The target is a DUF465 domain-containing protein from Myxococcia.

Target sequence: MSKQHARTIPQDRTRSHLEKKHAELSDRVEALDSRISLTPSEELELHQLKKQKLWAKDALESVG

Starting minibinder sequence: PSEAEELLERAAEEVRRRLGPEQAEEHERVVRERGMSIEDGLLFARFLVLVDLEDPDLSPEERRSAEEALRGIEAAMREFERRFLQ

A model of the two together, with the target as the first chain:
Amino acid sequence: MSKQHARTIPQDRTRSHLEKKHAELSDRVEALDSRISLTPSEELELHQLKKQKLWAKDALESVG
Amino acid sequence: PSEAEELLERAAEEVRRRLGPEQAEEHERVVRERGMSIEDGLLFARFLVLVDLEDPDLSPEERRSAEEALRGIEAAMREFERRFLQ
Repeated sequence: MSKQHARTIPQDRTRSHLEKKHAELSDRVEALDSRISLTPSEELELHQLKKQKLWAKDALESVG
Repeated sequence: PSEAEELLERAAEEVRRRLGPEQAEEHERVVRERGMSIEDGLLFARFLVLVDLEDPDLSPEERRSAEEALRGIEAAMREFERRFLQ
């Protein structure tokens, strides 16, 4: 009899997806944050991406 | 609770229904500990469901459930915008 995988599989997928999302957000933040100047629209996007990156990290800590 | 707080609670219930009690507790804790505005708490709930929708292994039933949760959160966001953001 195999162990019940259902108790861990949704959390394992959720953790994997959050880790991937955090990495994608980190890359996008770095791309914008490294530029010398940003338009007002890009400043808003950078701000929102930084918030989403933090949210992904926060959600990862709850899955553990 | 204020009317704005009720909208956030509606979004948190959508998180609980789709993503389970652990994610709902984490959403509530983070909102409280970081002192998030109601608007940011709504956006955070939406973000969590959107990440779930990015899962390539979602079943059709899971996708429908996540889309319902997203609609519920976005409805609360639109009501918040209408009532509290001119």

All structures and binding outcomes here are predictions from modelled interfaces, not measurements.

## Mutant 1: F47R

Binder Phe47, in helix 3, lies against target Lys21, Leu25, Gln52, Trp55 and Ala56. Arginine here is predicted to be strongly deleterious relative to the starting design. No reliable pose emerges, but burying a charge in this largely nonpolar patch is probably costly.

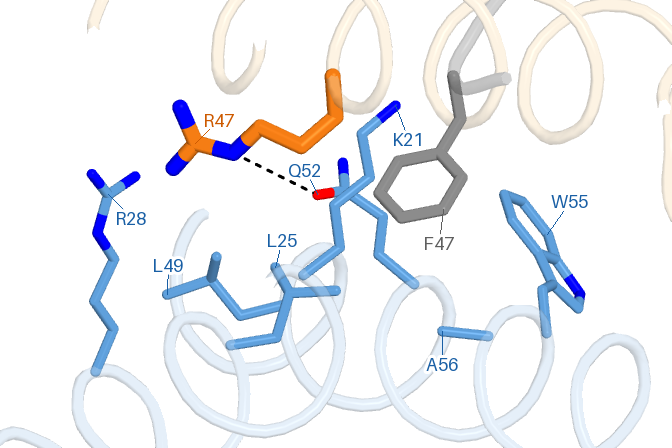
F47R, with the old side chain gray, the new one orange, and target residues including Leu25, Gln52 and Trp55 blue. Here and below, any dashes link polar atoms that lie close in one sampled model; only those that persist from model to model count as bonds in the text.

## Mutant 2: V30K

Binder Val30, in helix 2, rests against target Asp58. Lysine is predicted to be neutral and is not kept. It forms a salt bridge with Asp58, while the pose shifts: binder Leu19 and Asp52 reach target Ala59 and Ile9, respectively, and binder Glu26 leaves target Ser62. Gains and losses may cancel.

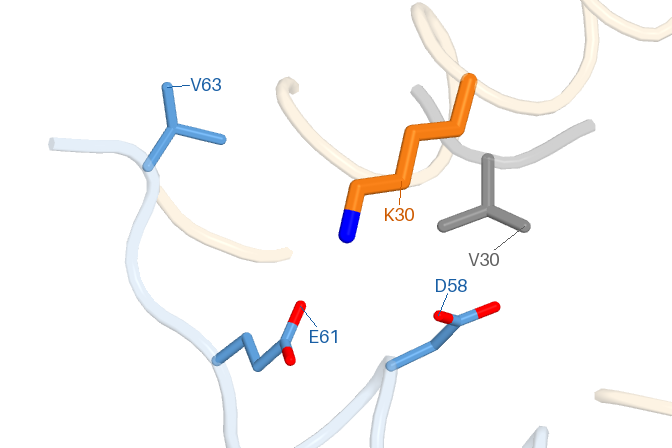
V30K near target Asp58, Glu61 and Val63, with the old binder laid onto the new pose.

## Mutant 3: R34N

Binder Arg34, in helix 2, lies along target Leu54 and forms a salt bridge with Asp58. With asparagine, the modelled interaction gets weaker. The pose is uncertain, but a short, neutral side chain cannot preserve the ion pair.

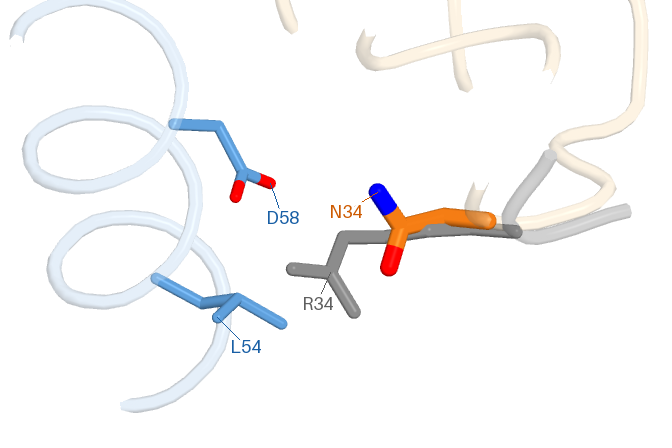
R34N laid onto the earlier design's pose, with target Leu54 and Asp58.

## Mutant 4: F47L

Leucine replaces the binder's Phe47 ring in the patch around target Leu25 and Trp55. The substitution is computed to be unfavorable. No dependable pose results, though the outcome suggests that the site needs the ring's size and shape as well as its hydrophobicity.

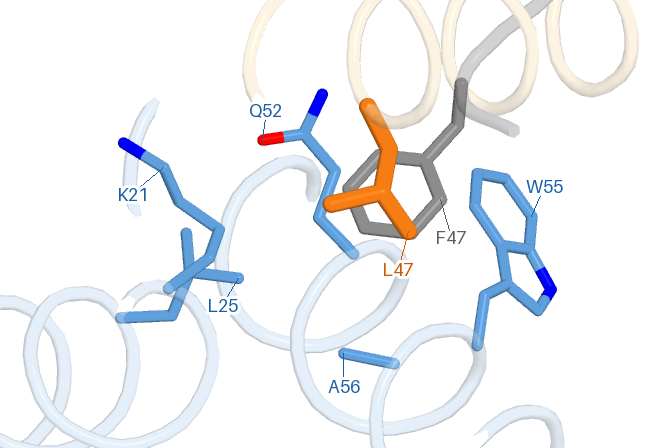
F47L with target Lys21, Leu25, Gln52, Trp55 and Ala56.

## Mutant 5: V51L

Binder Val51, in helix 3, nestles against target His17, Leu18 and Lys21. Leucine is predicted to be deleterious. The complex has no well-defined pose; perhaps the space is too tight for an extra carbon.

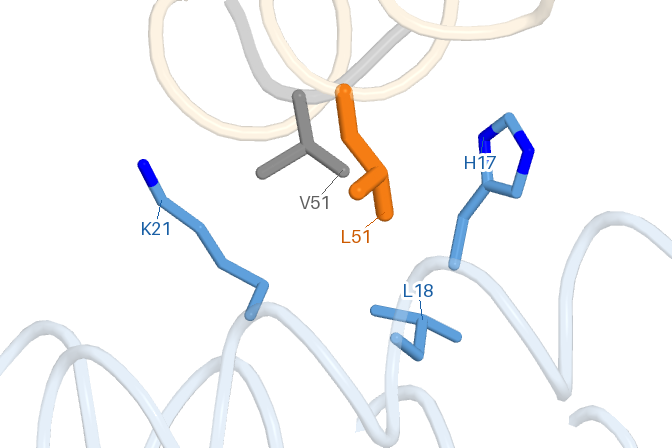
V51L with target His17, Leu18 and Lys21.

## Mutant 6: R34S

Serine takes the place of binder Arg34, which contacts target Leu54 and Asp58. The modelled interaction weakens. The geometry is unresolved, but serine, like asparagine, presumably lacks the necessary reach and charge.

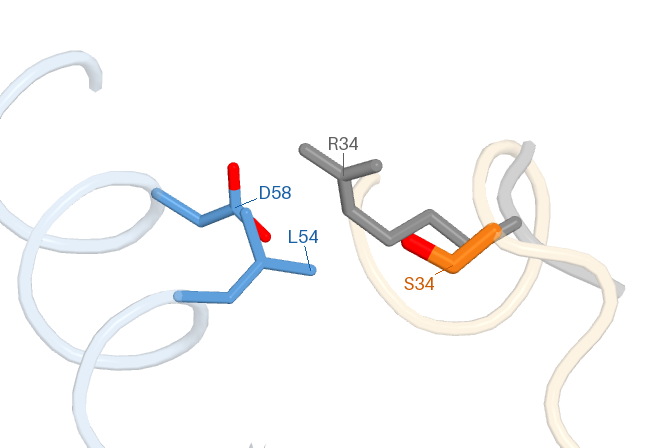
R34S laid onto the earlier design's pose, with target Leu54 and Asp58.

## Mutant 7: E33R

Binder Glu33, in helix 2, has no persistent target contact. Reversing its charge is computed to be favorable, and this mutant becomes the running best. Arg33 has no persistent partner either, so contacts do not explain the gain. Longer-range attraction to acidic target residues such as Glu61 is one possibility.

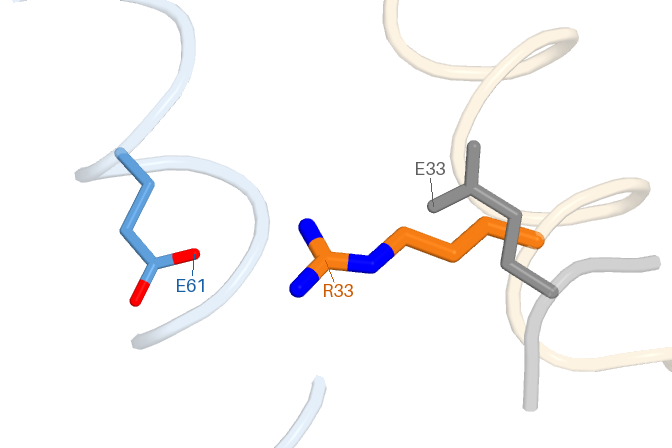
E33R with target Glu61.

## Mutant 8: D57W

Binder Asp57, in a loop, only grazes target Arg13. Tryptophan is predicted to be deleterious against the running best. It also just brushes Arg13, leaving the cause unclear, though losing a negative charge near that arginine may matter.

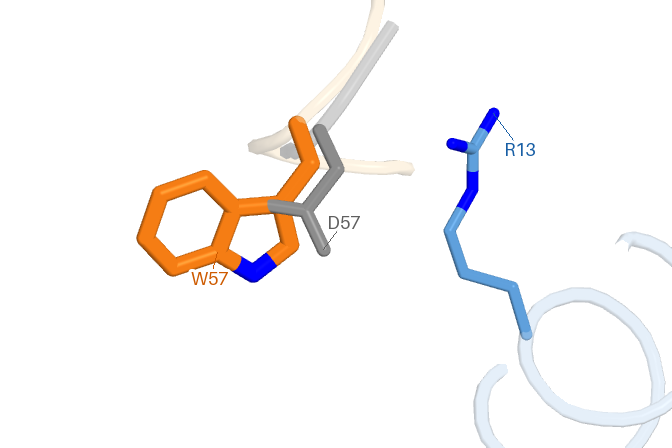
D57W with target Arg13.

## Mutant 9: V51M

In the running best, binder Val51 touches target His17 and Lys21. Methionine here is computed to be unfavorable. As with leucine, no trustworthy pose is found, consistent with a site that has little room for longer side chains.

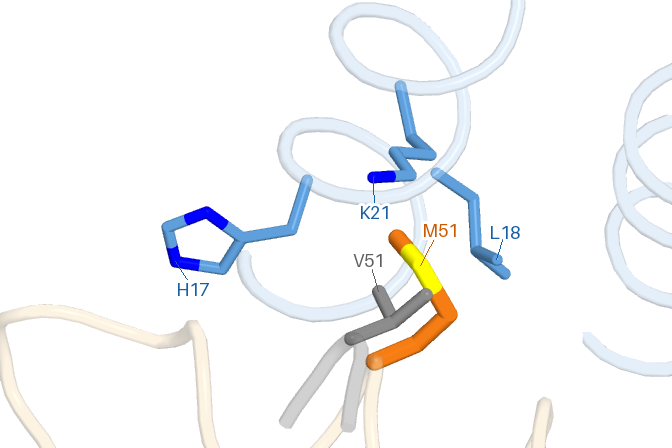
V51M with target His17, Leu18 and Lys21.

## Mutant 10: Q23M

Binder Gln23, in helix 2, makes only glancing contact with target Thr14 and Ala59 in the running best. With methionine, the modelled interaction gets stronger, and the substitution is carried forward alongside E33R. Met23 lightly touches the same residues plus target Leu18. A nonpolar side chain probably suits these neighbors better than an amide.

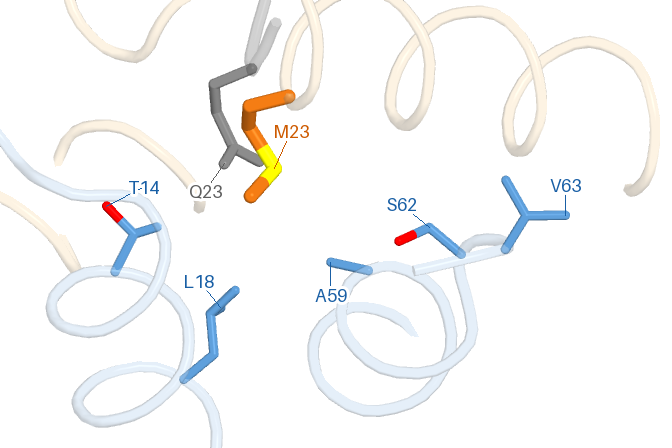
Q23M with target Thr14, Leu18, Ala59, Ser62 and Val63.

## Mutant 11: R34N

Asparagine again replaces binder Arg34, which still contacts target Leu54 and pairs with Asp58, now with Met23 and Arg33 present. The substitution is predicted to be strongly deleterious. Asn34 hydrogen-bonds to Asp58, and binder Asp40 gains contact with target Trp55, but these apparently cannot replace the salt bridge and the Leu54 packing.

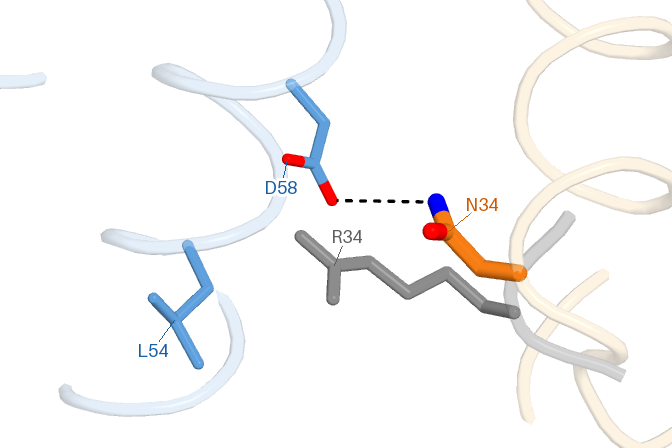
R34N with target Leu54 and Asp58.

## Mutant 12: V30K

Binder Val30, still against target Asp58, becomes lysine in the running best. This is computed to be highly unfavorable. Lys30 now hydrogen-bonds to the Asp58 backbone, with no salt bridge. Binder Met23 and Asp52 gain packing against target Ala59 and Ile9, but binder Glu26 loses its hydrogen bond to target Ser62, and binder Arg34 and Glu54 lose their packing against target Leu54 and Lys21. Lysine seems to disturb the interface in both backgrounds, and the earlier salt bridge may have offset the cost.

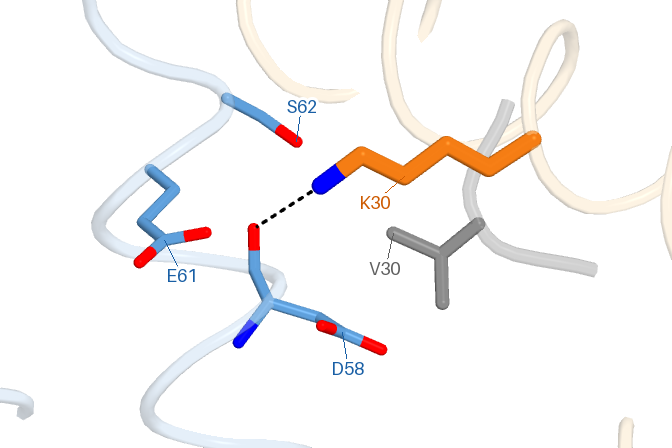
V30K with target Asp58, Glu61 and Ser62.

## Mutant 13: E26A

Binder Glu26, in helix 2, touches and hydrogen-bonds to target Ser62. Alanine is predicted to be strongly beneficial and joins the running best. Ala26 sits against target Ser62 and Val63, and binder Phe44 reaches target Ala59, although binder Arg18 approaches the like-charged target Arg13. The small, helix-favoring residue may allow a closer fit, while sparing the cost of stripping water from a carboxylate.

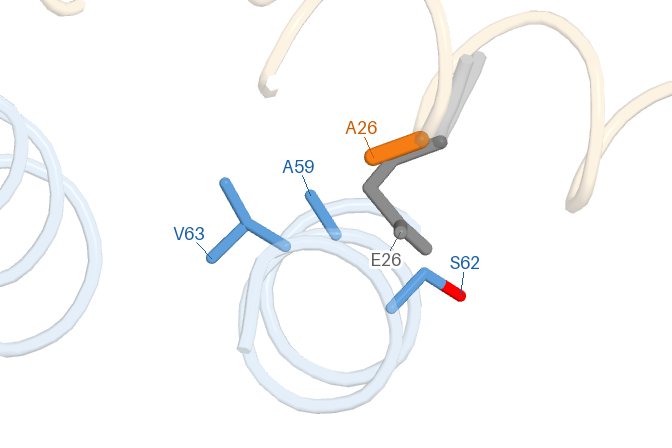
E26A with target Ala59, Ser62 and Val63.

## Mutant 14: F80Y

Binder Phe80, in helix 4, makes no lasting contact with the target. Tyrosine leaves the modelled interaction essentially unchanged and is not retained. Binder Met23 gains packing against target Leu18, but Tyr80 stays off the interface, which probably explains the indifference.

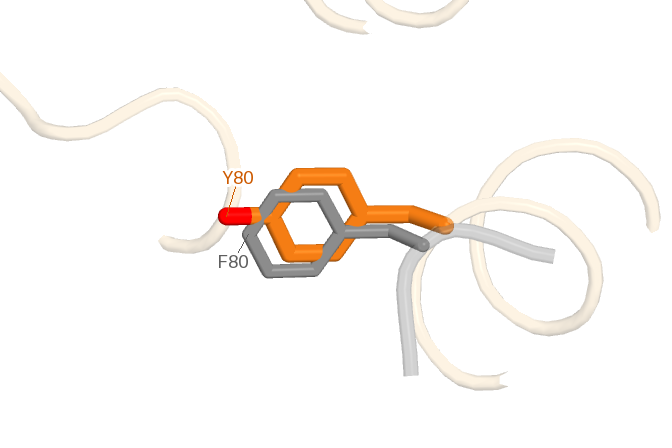
F80Y, with no target residue close enough to be drawn.

## Mutant 15: L19F

Binder Leu19, in helix 1, skims target Thr14. Phenylalanine is predicted to be neutral, so the running best stands. The ring settles against Thr14 and binder Arg18 no longer lies close to target Arg13, but binder Val51 loses target Leu18. These changes may balance out.

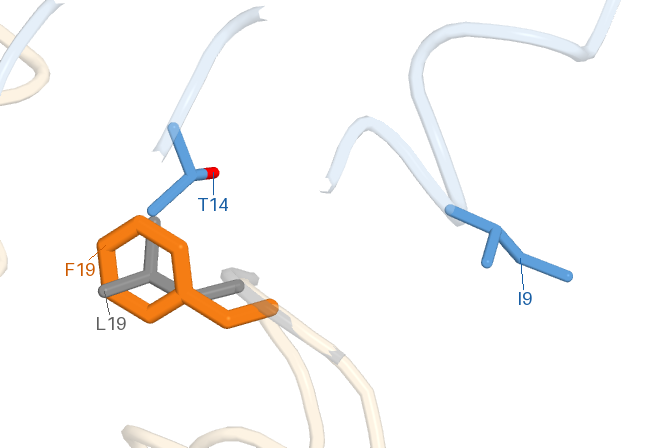
L19F with target Ile9 and Thr14.

## Mutant 16: E54F

Binder Glu54, in helix 3, lies against target Lys21 and forms a salt bridge with it, close to the like-charged target Glu24. Phenylalanine is computed to be unfavorable. The ring finds no stable partner, suggesting that the Lys21 pairing outweighs any repulsion from Glu24.

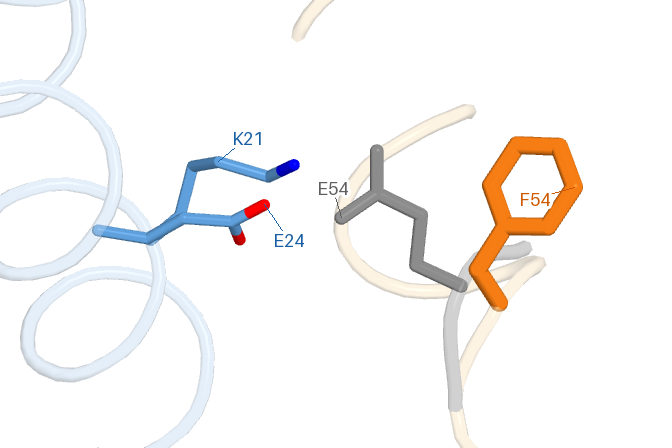
E54F with target Lys21 and Glu24.

## The final design and what the target wants

The overall best is mutant 13, which carries Q23M, E26A and E33R. Its modelled interaction is much stronger than the starting design's, and its interface is predicted with confidence.

Final sequence: PSEAEELLERAAEEVRRRLGPEMAEAHERVVRRRGMSIEDGLLFARFLVLVDLEDPDLSPEERRSAEEALRGIEAAMREFERRFLQ

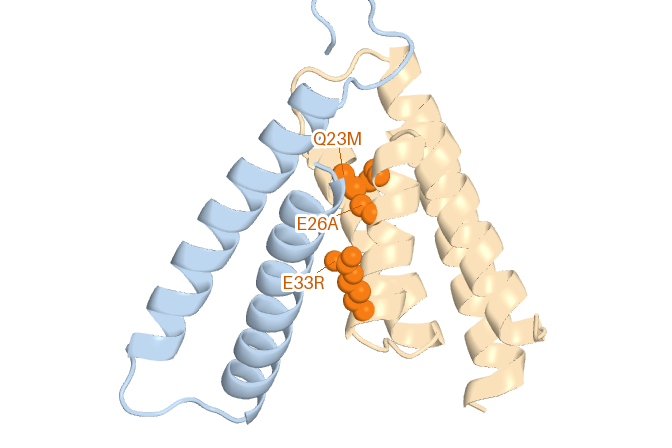
The whole final complex, with the target pale blue, the binder pale orange, and side chains that differ from the start as orange spheres.

The predictions favor a closely fitted nonpolar center on binder helix 3. Position 47 prefers phenylalanine to leucine or arginine against target Leu25 and Trp55, and position 51 prefers compact valine to leucine or methionine. Binder Met36, Leu43 and Phe44 also surround target Trp55, though none is varied here.

Around that center, the models favor complementary charges: a long, positive Arg34 for target Asp58 and an acidic Glu54 for target Lys21. Untested salt bridges join binder Asp40 to target Lys51, and binder Asp55 and Glu62 to target Arg13. At binder position 33, arginine is preferred to glutamate even without a steady contact.

Where helix 2 meets the target's C-terminal end, the predictions favor nonpolar binder residues: methionine at 23, small alanine at 26 and valine at 30. They argue against lysine at 30, against short neutral residues at 34, and against exchanging the acids at 54 and 57 for large aromatics.